Interviewer: The site on ribosome-binding factor A mixes positively charged side chains with greasy valines and leucines and exposed backbone. How does a 77-residue minibinder satisfy all three?

The target is: MSVDRLVRVNELLKREIGLSLYRVITEGDFDLSAVTITKVTVSKDLAAARVLVSIRDHEEERGQMLESLMAHRGAIQKLVSSVVVLKRTPRLHFELDTSIEEGDRVLRLLTDLDPADGGAAPADSGPGAAERPAREGG

The starting binder is: PSEYYAGFTREELEDLAEAFQEKMPGYARELRRLLRSGRRERAREIFFGEPRRRLAGFLSEKELEAFFAFLAERLAQ

Designer: Charges generally want partners, greasy groups want cover, and backbone wants hydrogen bonds. The structures and outcomes here are all computed predictions, with no binding measured.

Interviewer: Take the binder substitutions G7V and F58Y. G7 hydrogen-bonds through its backbone to target R5. F58, in a loop, lies against target R5, R8, V9, L12, V85 and L86, with a backbone bond to R8.

Designer: The modelled interface improves, and this mutant becomes the working design. Both positions keep their contacts, and Y58 adds a hydrogen bond to the backbone of target V85. Tyrosine may suit a greasy patch with a polar edge, though V7 could share the credit.

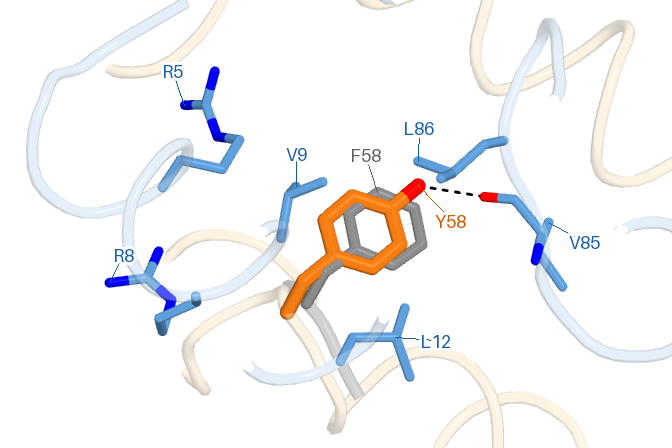
F58Y is shown with target R5, R8, V9, L12, V85 and L86, with the old side chain gray, the new one orange and target residues blue. Each close-up shows one of several predicted models, with close polar atoms joined by dashes; the text goes by what most predictions agree on, which may be fewer bonds.

Interviewer: What about F8A with A19L? F8 rests on target R5, and A19, in helix 2, on target V85 and L86.

Designer: Predicted binding is greatly reduced, and no reliable complex emerges. Alanine may uncover the arginine, or leucine may crowd a tight spot.

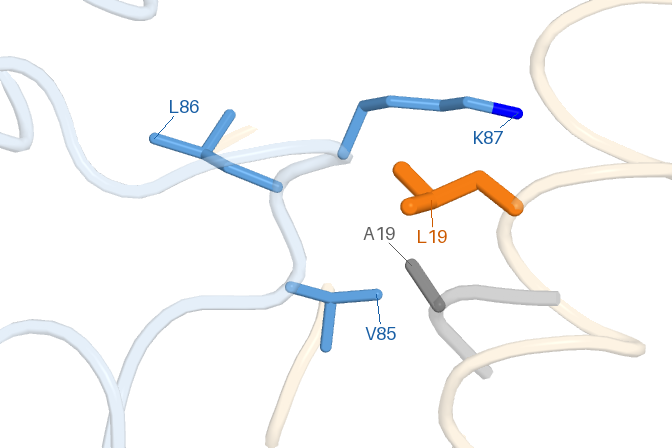
A19L is shown with target V85, L86 and K87.

Interviewer: And E12S alone? E12 forms a salt bridge with target R5 and a hydrogen bond to the backbone of target M1.

Designer: It is predicted to weaken binding sharply, leaving the binder's placement uncertain. Serine is short and neutral, so it probably cannot replace either interaction.

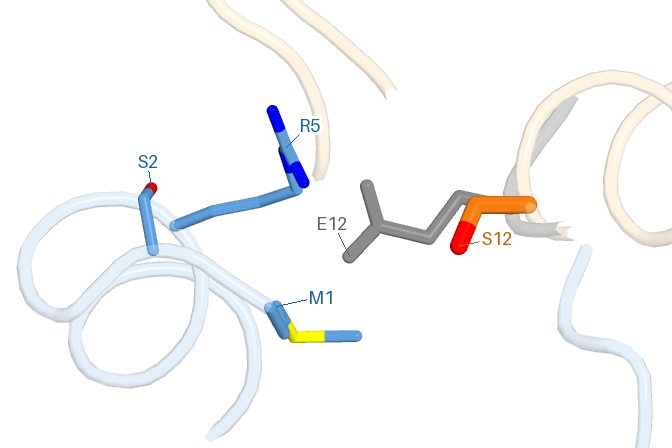
E12S, laid onto the earlier design's pose, is shown with target M1, S2 and R5.

Interviewer: Consider V7F, K23R, Y58E and L59T. V7 and L59 contact target R5, K23 bonds to target S81 and touches V85, and Y58 covers the greasy patch.

Designer: This scores far below the working design, with no dependable pose. Trading the ring at 58 for a charge is a plausible cause, but the substitutions cannot be separated.

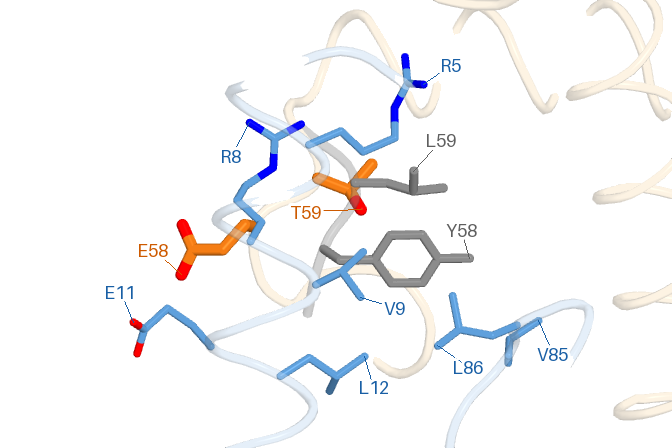
Y58E and L59T, laid onto the earlier design's pose, are shown with target R5, R8, V9, E11, L12, V85 and L86.

Interviewer: How about F8L and L55I? F8 leans on target R5, and L55, in helix 4, on target V85.

Designer: The modelled interface deteriorates badly, and the docking becomes unreliable. Both replacements are hydrophobic, so shape may matter: leucine lacks the flat ring, and isoleucine branches close to the backbone.

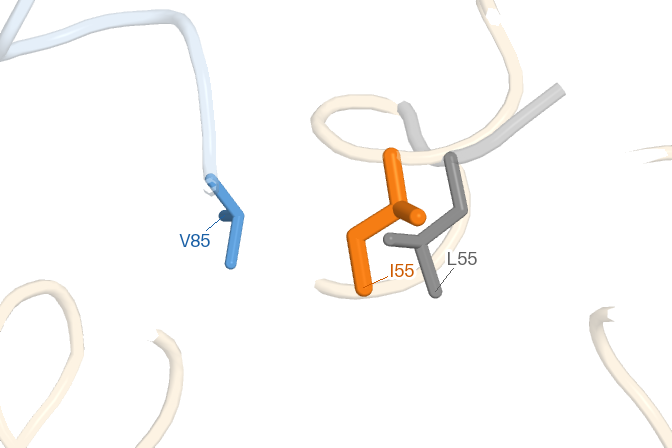
L55I is shown with target V85.

Interviewer: What does A19E do, where the alanine meets target V85 and L86?

Designer: It is predicted to diminish binding severely, and no convincing pose remains. Although target K87 is nearby, glutamate probably forces bulk and charge into a snug, nonpolar contact.

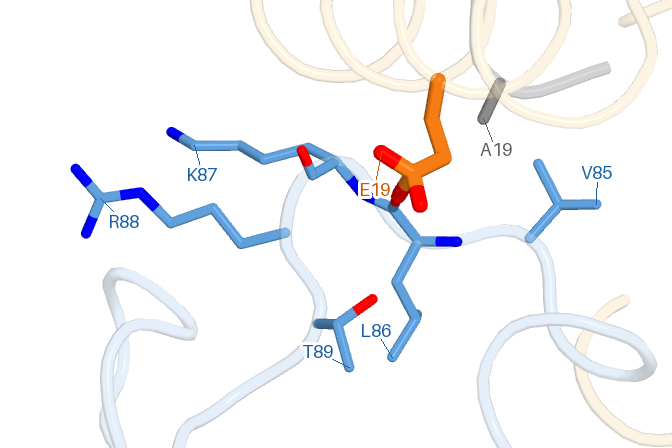
A19E is shown with target V85, L86, K87, R88 and T89.

Interviewer: Suppose R54Y comes with L59F. R54 only grazes target S82, V83 and V85, while L59 sits against target R5.

Designer: The pair scores well below the working design and yields no trustworthy complex. Either rigid ring might fit poorly where a more flexible chain sits.

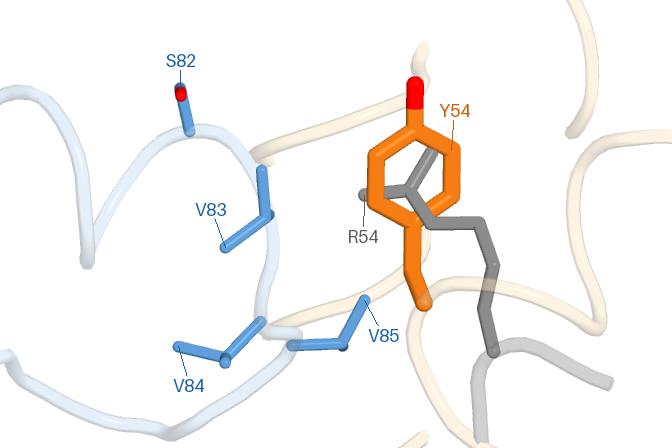
R54Y is shown with target S82, V83, V84 and V85.

Interviewer: And M24Y with E63P? M24 brushes target V85. E63 lies against target R5 and forms salt bridges with both R5 and R8.

Designer: Predicted binding is heavily reduced, with the pose unresolved. Proline removes the charge and could distort helix 5, though the tyrosine may contribute too.

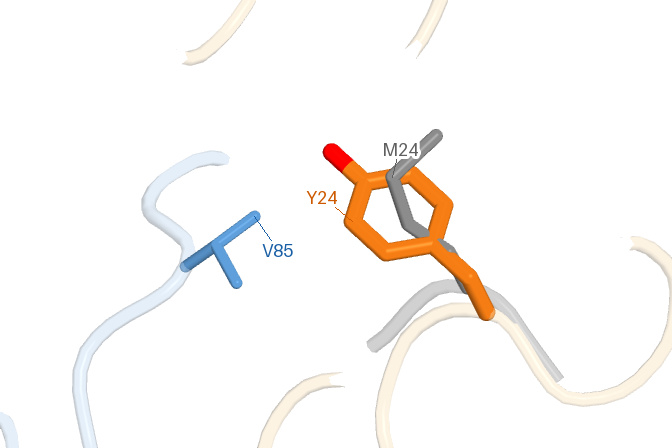
M24Y, laid onto the earlier design's pose, is shown with target V85.

Interviewer: Take V7D, L16I, A19T and S60D. V7 bonds to target R5, and A19 meets target V85 and L86. L16 and S60 lightly touch target V85 and R8, respectively.

Designer: The modelled interface deteriorates steeply, leaving no credible arrangement. Adding acids near arginines is evidently no guarantee. Crowding at 19 would fit the leucine and glutamate mutants, but is not isolated here.

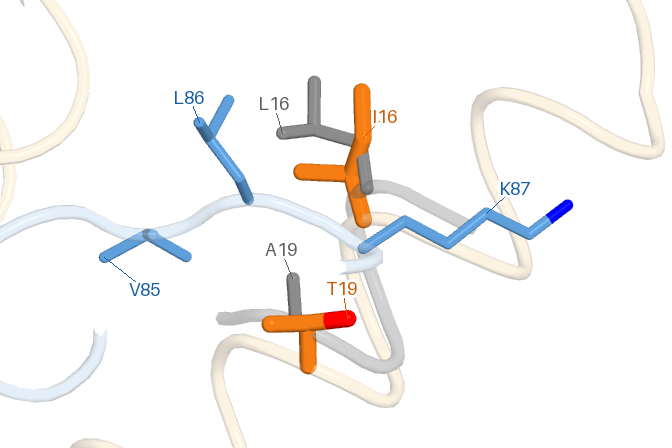
A19T and L16I are shown with target V85, L86 and K87.

Interviewer: What of L16M, M24L, G57S and L59I? L16 and M24 skim target V85, G57 skims target R8, L12 and R15, and L59 rests on target R5.

Designer: These are predicted to weaken binding, so the working design stays. L24 settles against target V85, but M16 has no steady contact and S57 remains marginal. I59 merely grazes target R8, and both it and Y58 lose their packing on R5. Reduced cover for that arginine may be the cost.

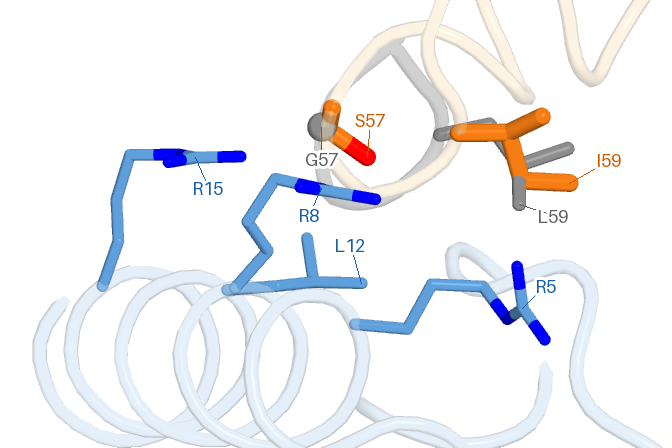
G57S and L59I are shown with target R5, R8, L12 and R15.

Interviewer: How does S60T fare? That loop serine hardly reaches target R8.

Designer: Predicted binding is improved, and T60 joins the working design. The contacts don't explain it: threonine also just brushes target R8, and Y58 stops packing on R5. So that loss from Y58 need not be harmful in itself.

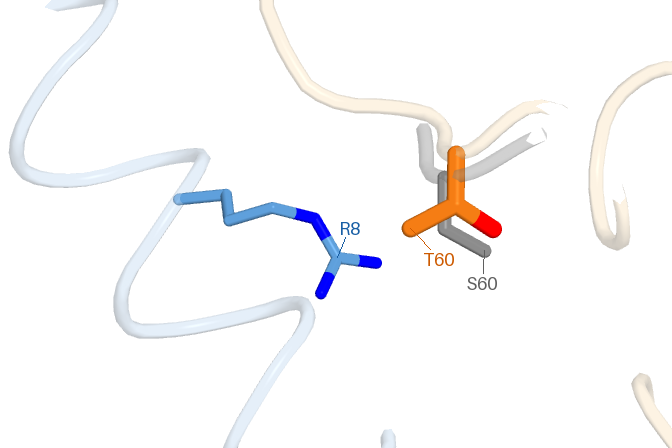
S60T is shown with target R8.

Interviewer: And E12M with E18W? E12 holds target M1 and R5, while E18 has no lasting target contact.

Designer: This mutant scores far below the working design and has no reliable pose. Methionine has length but no charge, so, as with serine, losing the carboxylate is the likely problem.

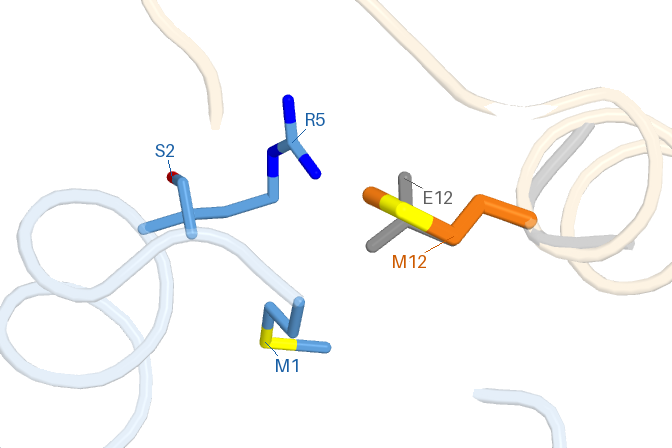
E12M, laid onto the earlier design's pose, is shown with target M1, S2 and R5.

Interviewer: Consider E18W with A56S, G57A and L75F. Of the old residues, only G57 touches the target, faintly, at R8, L12 and R15.

Designer: The set is predicted to boost binding, and all four enter the working design. W18 lies against target K87 and A57 against target L12, while S56 and F75 make no steady contact. The ring may cover the lysine's hydrocarbon stem, and alanine may fill a small gap and steady its helix, but neither is tested alone. Tolerance of W18 here also points to E12M as the trouble in the previous mutant.

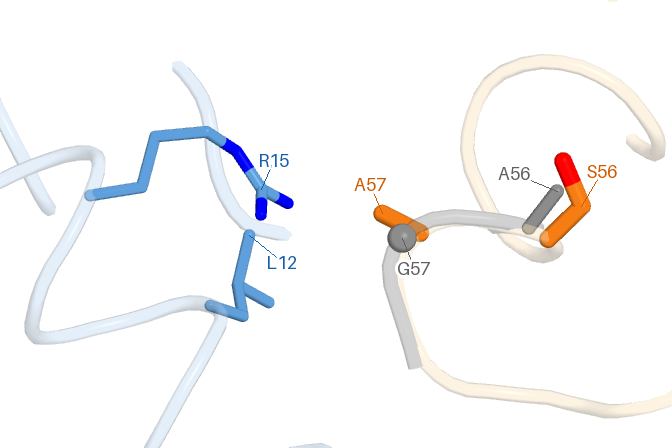
G57A and A56S are shown with target L12 and R15.

Interviewer: What about I46V and F48Y, in helix 4, where neither residue engages the target?

Designer: Predicted binding is essentially unchanged, and they are not kept. The replacements also stay clear of the target, which probably explains it.

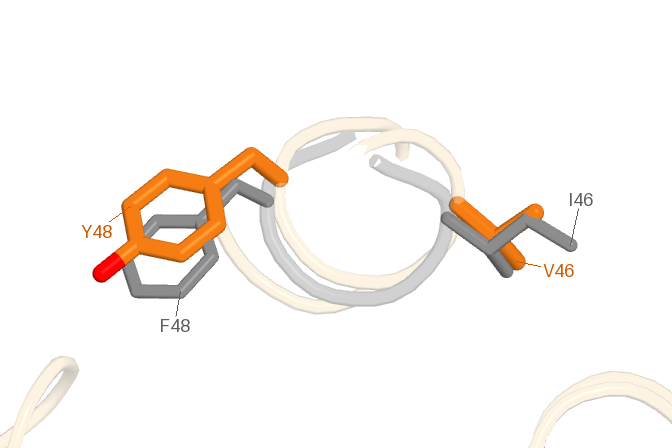
I46V and F48Y are shown, with no target residue close enough to draw.

Interviewer: And R52A? That arginine has no steady partner on the target.

Designer: It scores about level with the working design and is left out. Alanine makes no contact either, so this charge seems dispensable in the model.

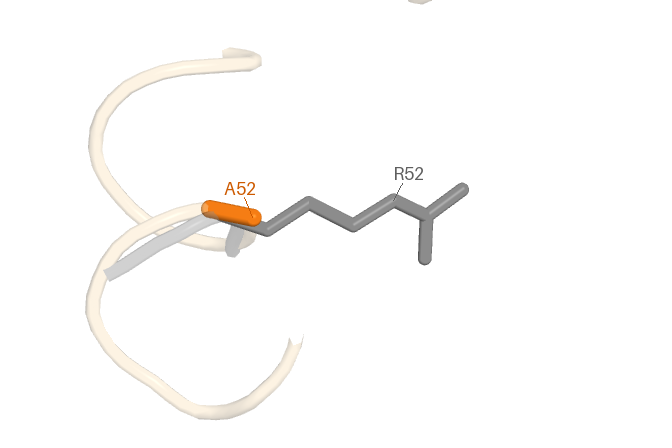
R52A is shown, with no target residue close enough to draw.

Interviewer: Take V7G, A17M, W18E and Y58F. V7 bonds to target R5, A17 has no steady contact, W18 covers target K87, and Y58 spans the greasy patch and bonds to the backbone of target V85.

Designer: The modelled interface deteriorates, so the working design stands. G7 only grazes target R5, and neither M17 nor E18 holds a contact. F58 still packs but loses the bond to target V85. Binder R54 also slips off V85, and E63 no longer packs on target R5. These losses probably add up.

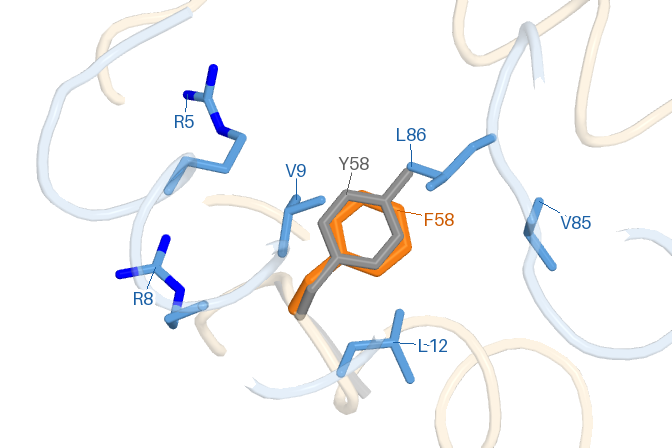
Y58F is shown with target R5, R8, V9, L12, V85 and L86.

Interviewer: How about F20V with F48Y? F20 just reaches target V85, and F48 has no steady contact.

Designer: Predicted binding is about the same, and neither is adopted. V20 still brushes target V85 and Y48 stays away, suggesting that the interface depends little on the ring at 20.

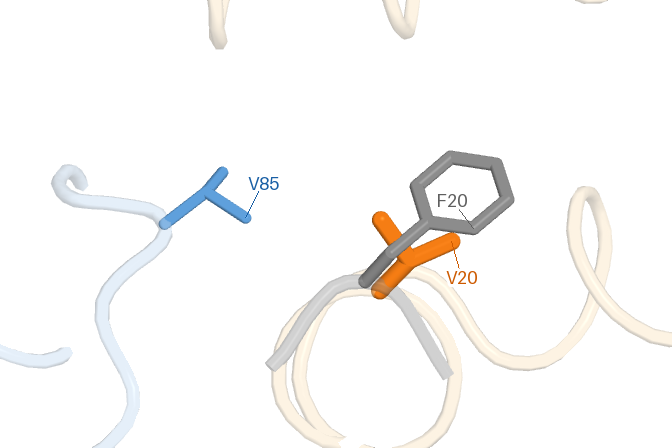
F20V is shown with target V85.

Interviewer: And S2P, near the binder's N-terminus, where serine makes no stable target contact?

Designer: The mutant scores much like the working design, which is retained. Proline makes no contact either, and its rigidity probably matters little at a chain end.

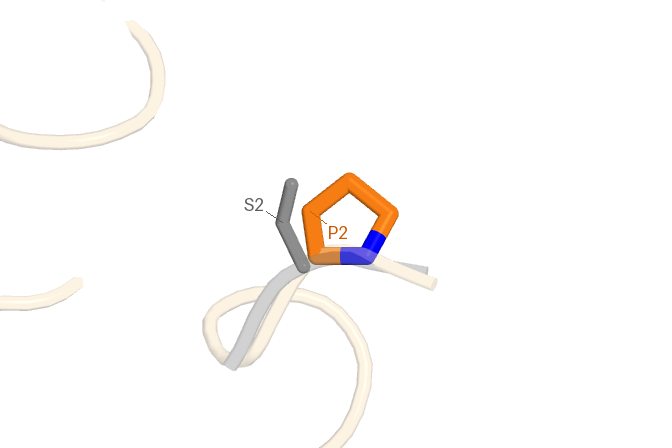
S2P is shown, with no target residue close enough to draw.

Interviewer: Which design comes out best overall?

Designer: The one carrying G7V, E18W, A56S, G57A, F58Y, S60T and L75F. It scores far above the start, and its interface is predicted with confidence.

Its sequence is: PSEYYAVFTREELEDLAWAFQEKMPGYARELRRLLRSGRRERAREIFFGEPRRRLSAYLTEKELEAFFAFLAERFAQ

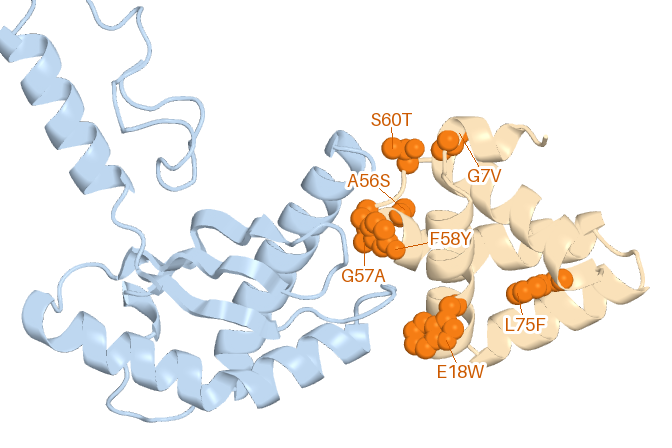
The whole final complex is shown with the target pale blue, the binder pale orange and side chains that differ from the start as orange spheres.

Interviewer: So what does this target want from a binder?

Designer: The predictions favor acids at binder positions 12 and 63, facing target R5 and, for 63, R8 as well, with F8 and L59 covering R5 and V7 bonding to it through the backbone. They favor tyrosine at 58, lying across target V9, L12 and L86 while bonding to the backbone of V85. Around target V85, they keep a small alanine at 19, leucine at 55, R54, and a lysine at 23 that bonds to target S81. At the edges, D15 pairs with target K87, W18 covers that lysine, and A57 meets target L12. Threonine is preferred at 60, for unclear reasons.

The clearest things to avoid, each predicted to be very costly on its own, are swapping the acid at 12 for serine and putting glutamate at 19. Mutants with several substitutions also caution, less directly, against enlarging residue 19, removing the rings at 8 or 58, replacing L59, or putting proline at 63.